Scientist: What is the target, and where does the nanobody sit on it?

Colleague: It is an autophagy-related protein. The site is an exposed strand edge flanked by hydrophobic surfaces and charged residues. Every structure and change in binding here is computed, not measured.

Scientist: The target sequence is: MAKSSFKLEHPLERRQAESGRIREKYPDRVPVIVEKAERSDIPDIDKKKYLVPSDLTVVQFVYVVRKRIKLSAEKAIFVFVKNTLPPTAALMSAIYEENKDEDGFLYMTYSGENTFGSP

The starting nanobody, our initial working design, is: QVQLQESGGGLVQAGGSLRLSCAASGRISSDNVRGWYRQAPGKEREFVATIDTGGSTNYADSVKGRFTISRDNAKNTVYLQMNSLKPEDTAVYYCAARQNYIIVGIPFSPRFWAYWGQGTQVTVSS

The two are predicted to dock like this:
Amino acid sequence: MAKSSFKLEHPLERRQAESGRIREKYPDRVPVIVEKAERSDIPDIDKKKYLVPSDLTVVQFVYVVRKRIKLSAEKAIFVFVKNTLPPTAALMSAIYEENKDEDGFLYMTYSGENTFGSP
Amino acid sequence: QVQLQESGGGLVQAGGSLRLSCAASGRISSDNVRGWYRQAPGKEREFVATIDTGGSTNYADSVKGRFTISRDNAKNTVYLQMNSLKPEDTAVYYCAARQNYIIVGIPFSPRFWAYWGQGTQVTVSS
Repeated sequence: MAKSSFKLEHPLERRQAESGRIREKYPDRVPVIVEKAERSDIPDIDKKKYLVPSDLTVVQFVYVVRKRIKLSAEKAIFVFVKNTLPPTAALMSAIYEENKDEDGFLYMTYSGENTFGSP
Repeated sequence: QVQLQESGGGLVQAGGSLRLSCAASGRISSDNVRGWYRQAPGKEREFVATIDTGGSTNYADSVKGRFTISRDNAKNTVYLQMNSLKPEDTAVYYCAARQNYIIVGIPFSPRFWAYWGQGTQVTVSS
């Protein structure tokens, strides 16, 4: 069961309608929800909803997330999709198509520790 | 269905002030961004100001210090207070609304706004 606050606050039908309109109107963009992993002491993110260019790489988007949380350059950040670290050179569109939720959003979770995807 | 209606435009002398209003009917998401754009004849629609539900604002450099965007969430209305008006401010002013996404890359592009008003004319005479 997902612990996404976005999912808890918004019924599935509304999430599907929202993502559908976004994808129809902006086909060169993907809708992404970014949330902090439970039990991580990394700073909170101020905004969860992102409209991301299809041709942006994962590493470029991780940099965007790093900037939003104002993380010090020496601190690590790990961004997960379905509890797995995605390839950094992959396009966000490829990650989206492979991993989008039934509601049409791509969910990404960030942490200061690489423990989220543990066996 | 969301509809936006601007009001408060008109003719004013240079150095004067106007206050634009934009009332919204219907439901925009609980976390949204409202904005003002303007378009002079023969020119592209240009960014003026934005405000989110929490009151965070952005302004075009050409209007900073002269224009103030504000919102009344209870009335679902945004305002643009325009002071020290110049003839260069002459344009049709449009209000706009969208859900509050972080637009990676080009955040002020007109293409990312879901709803637009019909516009109100502001004319600044010298």

Colleague: Numbering runs sequentially along each chain, without an antibody scheme. The binder's CDR3 loop lies along that strand, with Ile102 and Val104 making backbone hydrogen bonds to it.

Scientist: Would aspartate in place of Gln99 and histidine in place of Tyr101 mature affinity?

Colleague: No, predicted affinity erodes sharply. Histidine keeps the hydrogen bond to target Glu18 but loses tyrosine's packing against Glu18, Tyr50 and Phe105. Aspartate trades glutamine's packing on Glu18 for probable repulsion, with no compensating salt bridge.

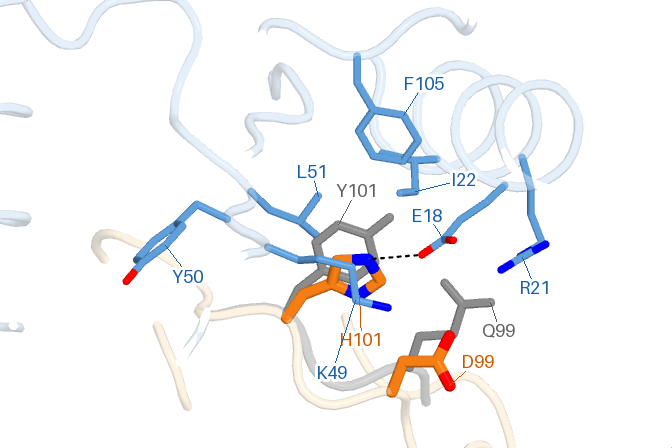
Histidine in place of Tyr101 and aspartate in place of Gln99, old side chains gray and new orange, with target residues including Glu18 and Phe105 blue. In every panel, a dashed line is a polar contact in that particular model; the text follows the consensus of the predictions, so the two can differ.

Scientist: Will a candidate with isoleucine in place of CDR1's Asp31 and leucine in place of Ile102 bind worse?

Colleague: Yes, far worse in the prediction. Leucine preserves the backbone bonds but stops packing against target Lys47, which Asp31 also grazed. These small changes hardly explain the drop.

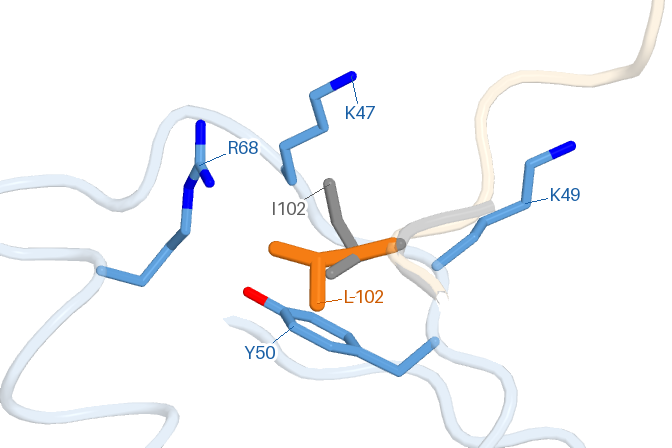
Leucine in place of Ile102, with target Lys47, Tyr50 and Arg68.

Scientist: True or false: asparagine in place of Arg27, leucine in place of Asp31 and threonine in place of Arg111 leave binding about equal?

Colleague: False; predicted binding is far worse, with no reliable placement. CDR1's Arg27 sat near the like-charged target Arg14, while CDR3's Arg111 made a salt bridge to target Asp28 that threonine cannot supply.

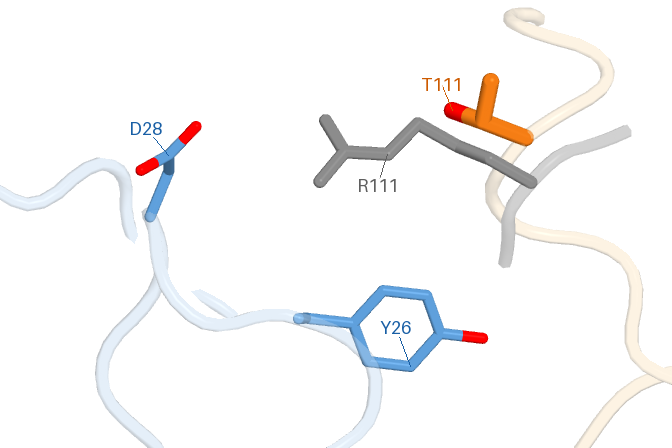
Threonine in place of Arg111, with target Tyr26 and Asp28.

Scientist: Would phenylalanine in place of Tyr101 and methionine in place of Val104 improve affinity?

Colleague: No, modelled affinity falls steeply, and the pose is uncertain. Phenylalanine lacks a hydroxyl for target Glu18, and methionine may be too long for valine's niche against target Val52, Pro53 and Val64.

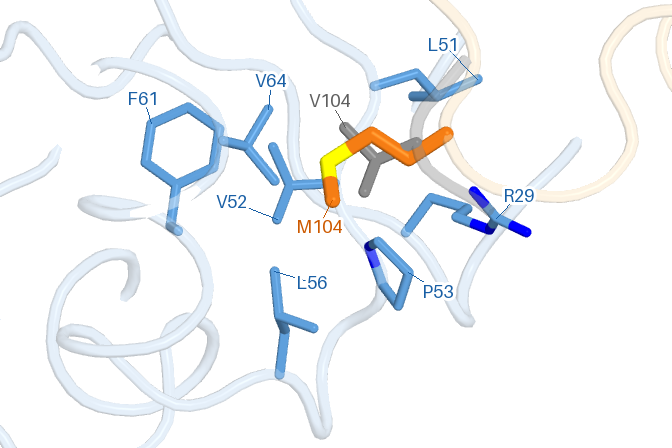
Methionine in place of Val104, with target Val52, Pro53 and Val64.

Scientist: Further along CDR3, will tyrosine in place of Arg111, glutamate in place of Phe112 and methionine in place of Ala114 weaken binding?

Colleague: Yes, greatly, by prediction. Glutamate pairs with target Arg29 and methionine rests against Lys25, but the Asp28 salt bridge disappears, as does phenylalanine's packing against Tyr26, Arg29 and Leu51. The losses apparently dominate.

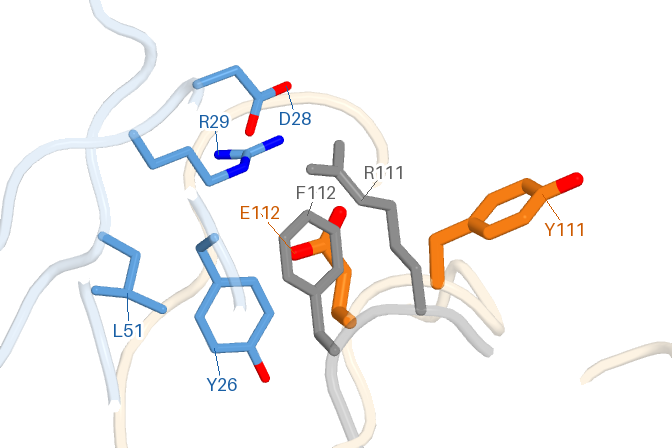
Glutamate in place of Phe112 and tyrosine in place of Arg111, with target Tyr26, Asp28 and Arg29.

Scientist: With lysine in place of Val104 and asparagine in place of Arg111, binding stays level. True or false?

Colleague: False; expected binding is much weaker, without a trustworthy pose. Lysine would bring charge into valine's hydrophobic niche, and asparagine cannot retain the salt bridge to target Asp28.

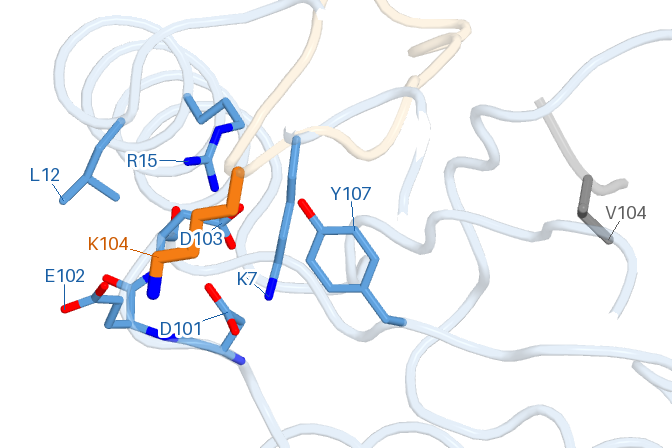
Lysine in place of Val104, overlaid on the earlier design's pose, with target Lys7, Leu12 and Arg15.

Scientist: Do glutamate in place of Ile103 and tyrosine in place of Val104 count as affinity maturation?

Colleague: No, computed affinity drops heavily, and no dependable complex emerges. Ile103 lay against target Leu51, probably a poor neighbour for a charge, while tyrosine may overfill valine's space.

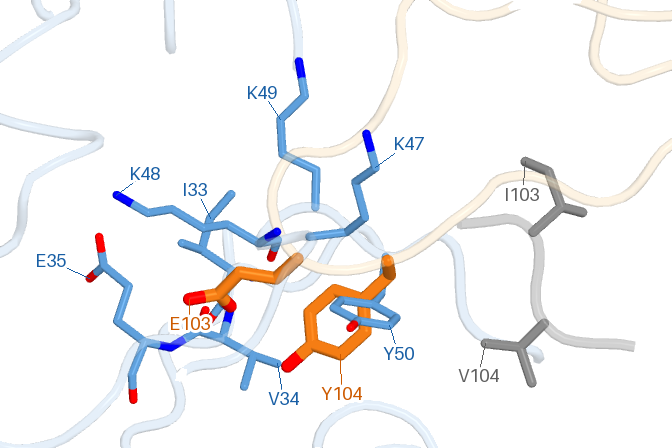
Tyrosine in place of Val104 and glutamate in place of Ile103, overlaid on the earlier design's pose, with target Lys47, Lys49 and Tyr50.

Scientist: Is binding worse with leucine in place of Asn100, methionine in place of Tyr101 and tyrosine in place of Arg111?

Colleague: Yes, it is predicted to be far worse, with the arrangement unresolved. Asn100 only brushed target Lys47 and Lys49, so losing the binder's Tyr101 ring and Arg111 charge seems the likelier cause.

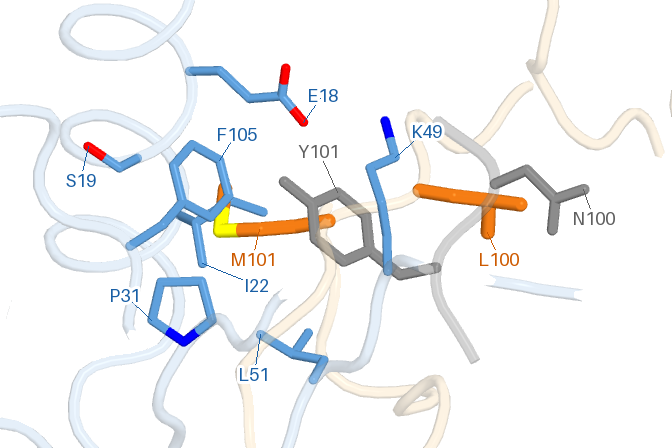
Methionine in place of Tyr101 and leucine in place of Asn100, overlaid on the earlier design's pose, with target Glu18, Ile22 and Phe105.

Scientist: True or false: a candidate with leucine in place of Ile106, tyrosine in place of Arg111 and leucine in place of Phe112 matches the working design?

Colleague: False; modelled binding is worse. Leu112 still packs against target Tyr26 and Arg29 but misses Leu51. The Asp28 salt bridge goes, as does binder Ile106's light touch on Arg29, although binder Val104 gains contact with target Phe61.

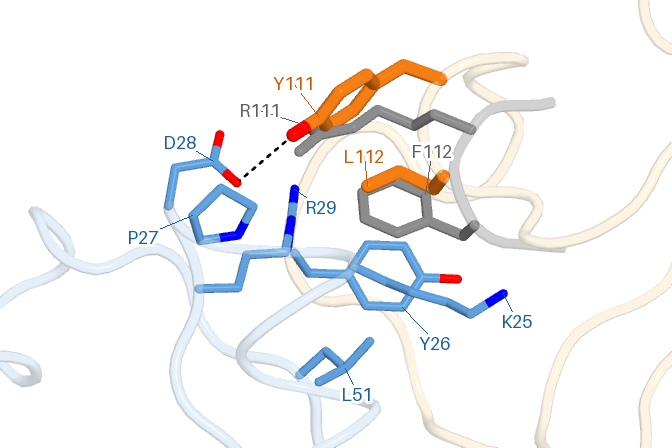
Leucine in place of Phe112 and tyrosine in place of Arg111, with target Tyr26, Asp28 and Leu51.

Scientist: Would arginine in place of Gln99, tryptophan in place of Ile103 and methionine in place of Trp113 mature affinity?

Colleague: No, predicted affinity erodes badly. The originals touched target Glu18, Leu51 and, faintly, Lys25 and Tyr26, respectively. Tryptophan might crowd Leu51, but the placement is too uncertain to tell.

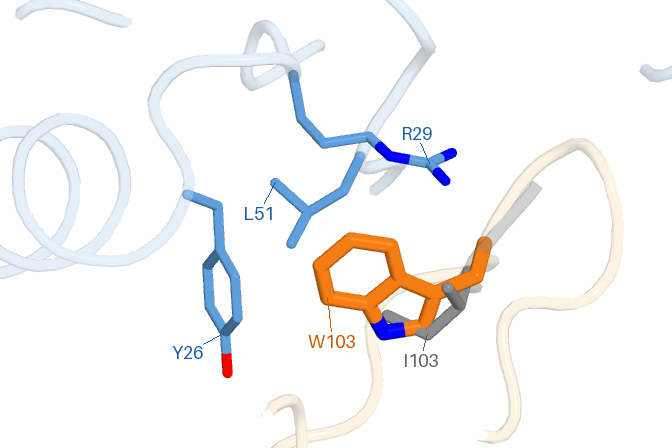
Tryptophan in place of Ile103, with target Tyr26, Arg29 and Leu51.

Scientist: Will phenylalanine in place of Ile103 and valine in place of Phe112 make binding worse?

Colleague: Yes, worse as computed. The new ring takes over the old ring's packing against target Tyr26, Arg29 and Leu51. However, binder Arg111 loses its bonds to Tyr26 and Asp28, which added packing elsewhere apparently cannot offset.

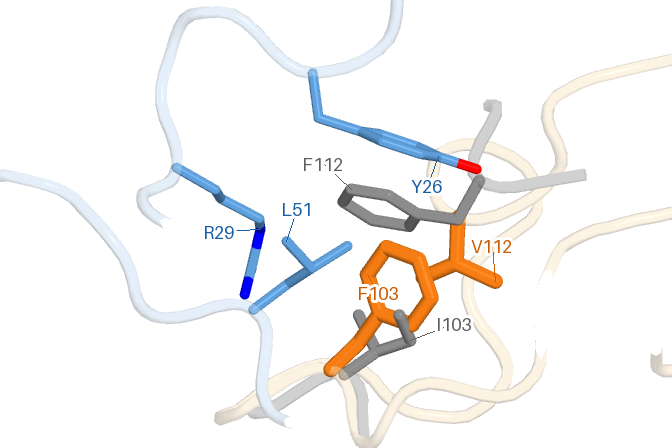
Phenylalanine in place of Ile103 and valine in place of Phe112, with target Tyr26, Arg29 and Leu51.

Scientist: Glutamate in place of CDR2's Asn58 and glycine in place of Ile106 leave binding about equal. True or false?

Colleague: False; predicted binding is better, and this becomes the working design. Neither new residue steadily touches the target, but binder Gly105 gains a backbone hydrogen bond to target Arg29. Removing isoleucine may let the loop settle, though neither substitution is tested alone.

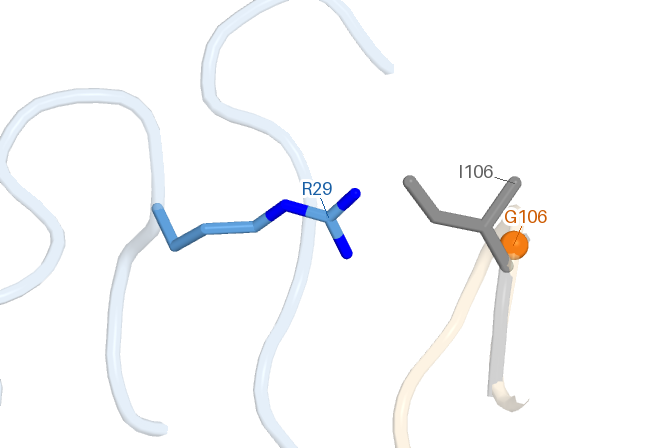
Glycine in place of Ile106, with target Arg29.

Scientist: Would valine in place of Tyr101, glutamate in place of Ile102 and methionine in place of Ile103 raise affinity?

Colleague: No, expected affinity plunges, leaving no credible pose. All the originals packed along the target strand, and valine probably cannot fill tyrosine's space between target Ile22, Leu51 and Phe105.

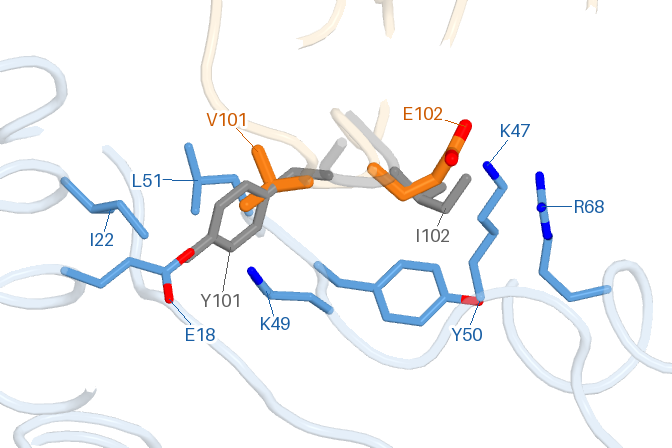
Glutamate in place of Ile102 and valine in place of Tyr101, with target Ile22, Tyr50 and Arg68.

Scientist: Will the candidate with glutamate in place of Ile102 and serine in place of Gly105 bind worse?

Colleague: No, about equally in the model, so the working design stays. Both positions keep their backbone bonds. Glutamate loses packing against target Lys47 but still lies against Tyr50 and Arg68, and a new salt bridge to Arg68 may compensate.

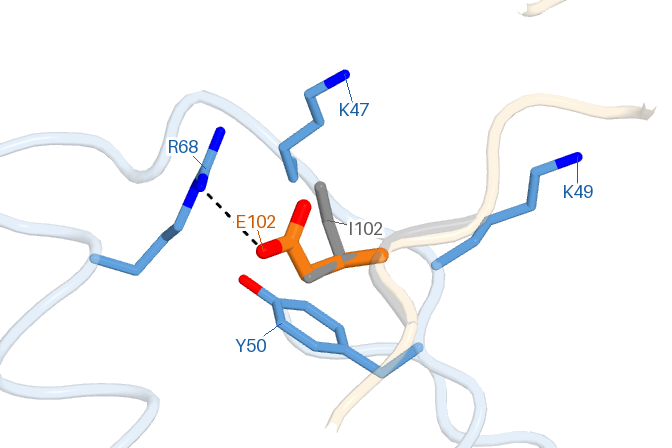
Glutamate in place of Ile102, with target Lys47, Tyr50 and Arg68.

Scientist: True or false: binding stays level with glutamate in place of Gln99, aspartate in place of Asn100 and aspartate in place of Ala114?

Colleague: False; predicted binding improves, and all three join the working design. Previously packing against target Glu18 or grazing lysines, these positions now form salt bridges with target Arg21, Lys47 and Lys25, respectively. Binder Thr53 also gains a hydrogen bond to Lys47. Together these presumably outweigh the new glutamate's proximity to Glu18.

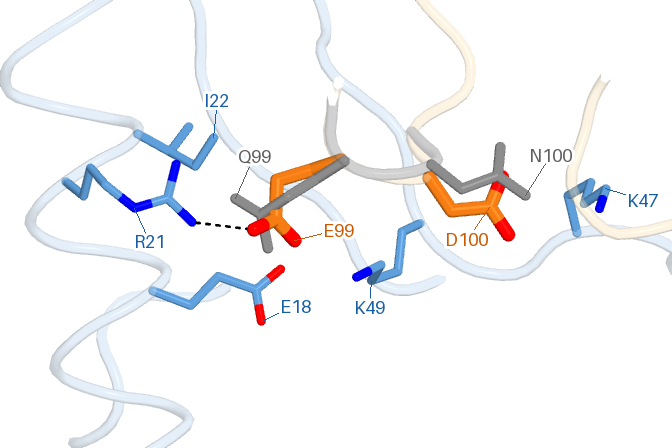
Glutamate in place of Gln99 and aspartate in place of Asn100, with target Glu18, Arg21 and Lys47.

Scientist: Would histidine in place of Asp100 and tryptophan in place of Ile102 mature affinity?

Colleague: No, computed affinity falls sharply, with no convincing placement. Histidine removes the charge paired with target Lys47, and tryptophan may be too bulky beside target Tyr50 and Arg68.

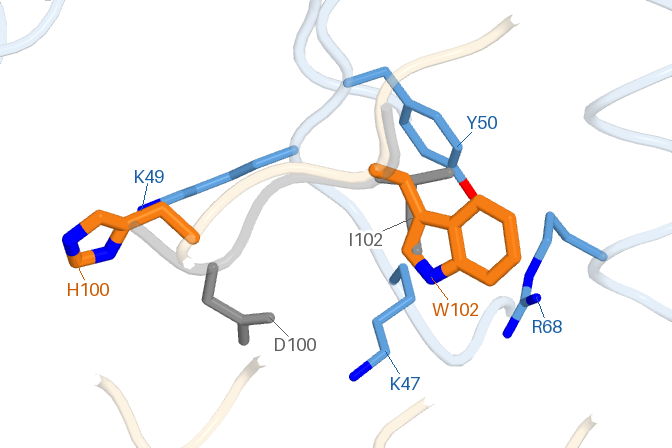
Tryptophan in place of Ile102 and histidine in place of Asp100, with target Lys47, Tyr50 and Arg68.

Scientist: Is binding worse with asparagine in place of both Gly105 and Gly106?

Colleague: No, it is predicted to be better, and both are kept. Asn105 retains the backbone bond to target Arg29 and adds packing against Pro53, a plausible source of the gain. Position 106 still has no steady contact, though an indirect contribution is possible.

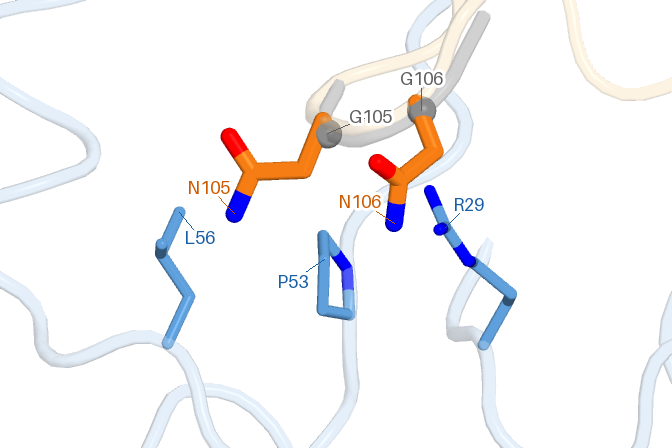
Asparagine in place of Gly105 and Gly106, with target Arg29, Pro53 and Leu56.

Scientist: Which design is best overall?

Colleague: The one carrying Glu58, Glu99, Asp100, Asn105, Asn106 and Asp114. It is predicted to bind far better than the start, with a confidently modelled interface. Its sequence is: QVQLQESGGGLVQAGGSLRLSCAASGRISSDNVRGWYRQAPGKEREFVATIDTGGSTEYADSVKGRFTISRDNAKNTVYLQMNSLKPEDTAVYYCAAREDYIIVNNPFSPRFWDYWGQGTQVTVSS

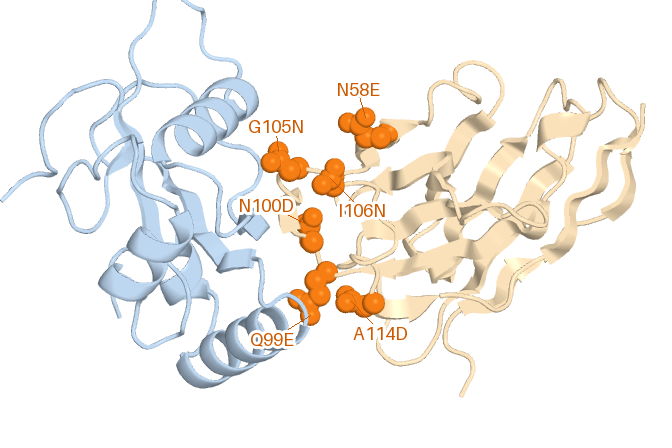
The final complex, target pale blue and binder pale orange, with side chains that differ from the start as orange spheres.

Scientist: What does this target want from a binder?

Colleague: The predictions favor a CDR3 paired with the backbone of target Lys49 and Leu51, presenting tyrosine at 101, isoleucine at 103 and compact valine at 104. Binder position 102 accepts isoleucine or, apparently, glutamate. Binder Phe112 supplies aromatic packing, and Arg111 pairs with target Asp28.

Around that core, they favor acidic side chains at 99, 100 and 114 facing the target's basic residues, plus asparagines at 105 and 106. Because substitutions came in groups, individual blame is tentative, but the predictions argue against replacing Tyr101, Arg111 or Phe112, putting tryptophan at 102 or 103, or adding bulk or charge at 104.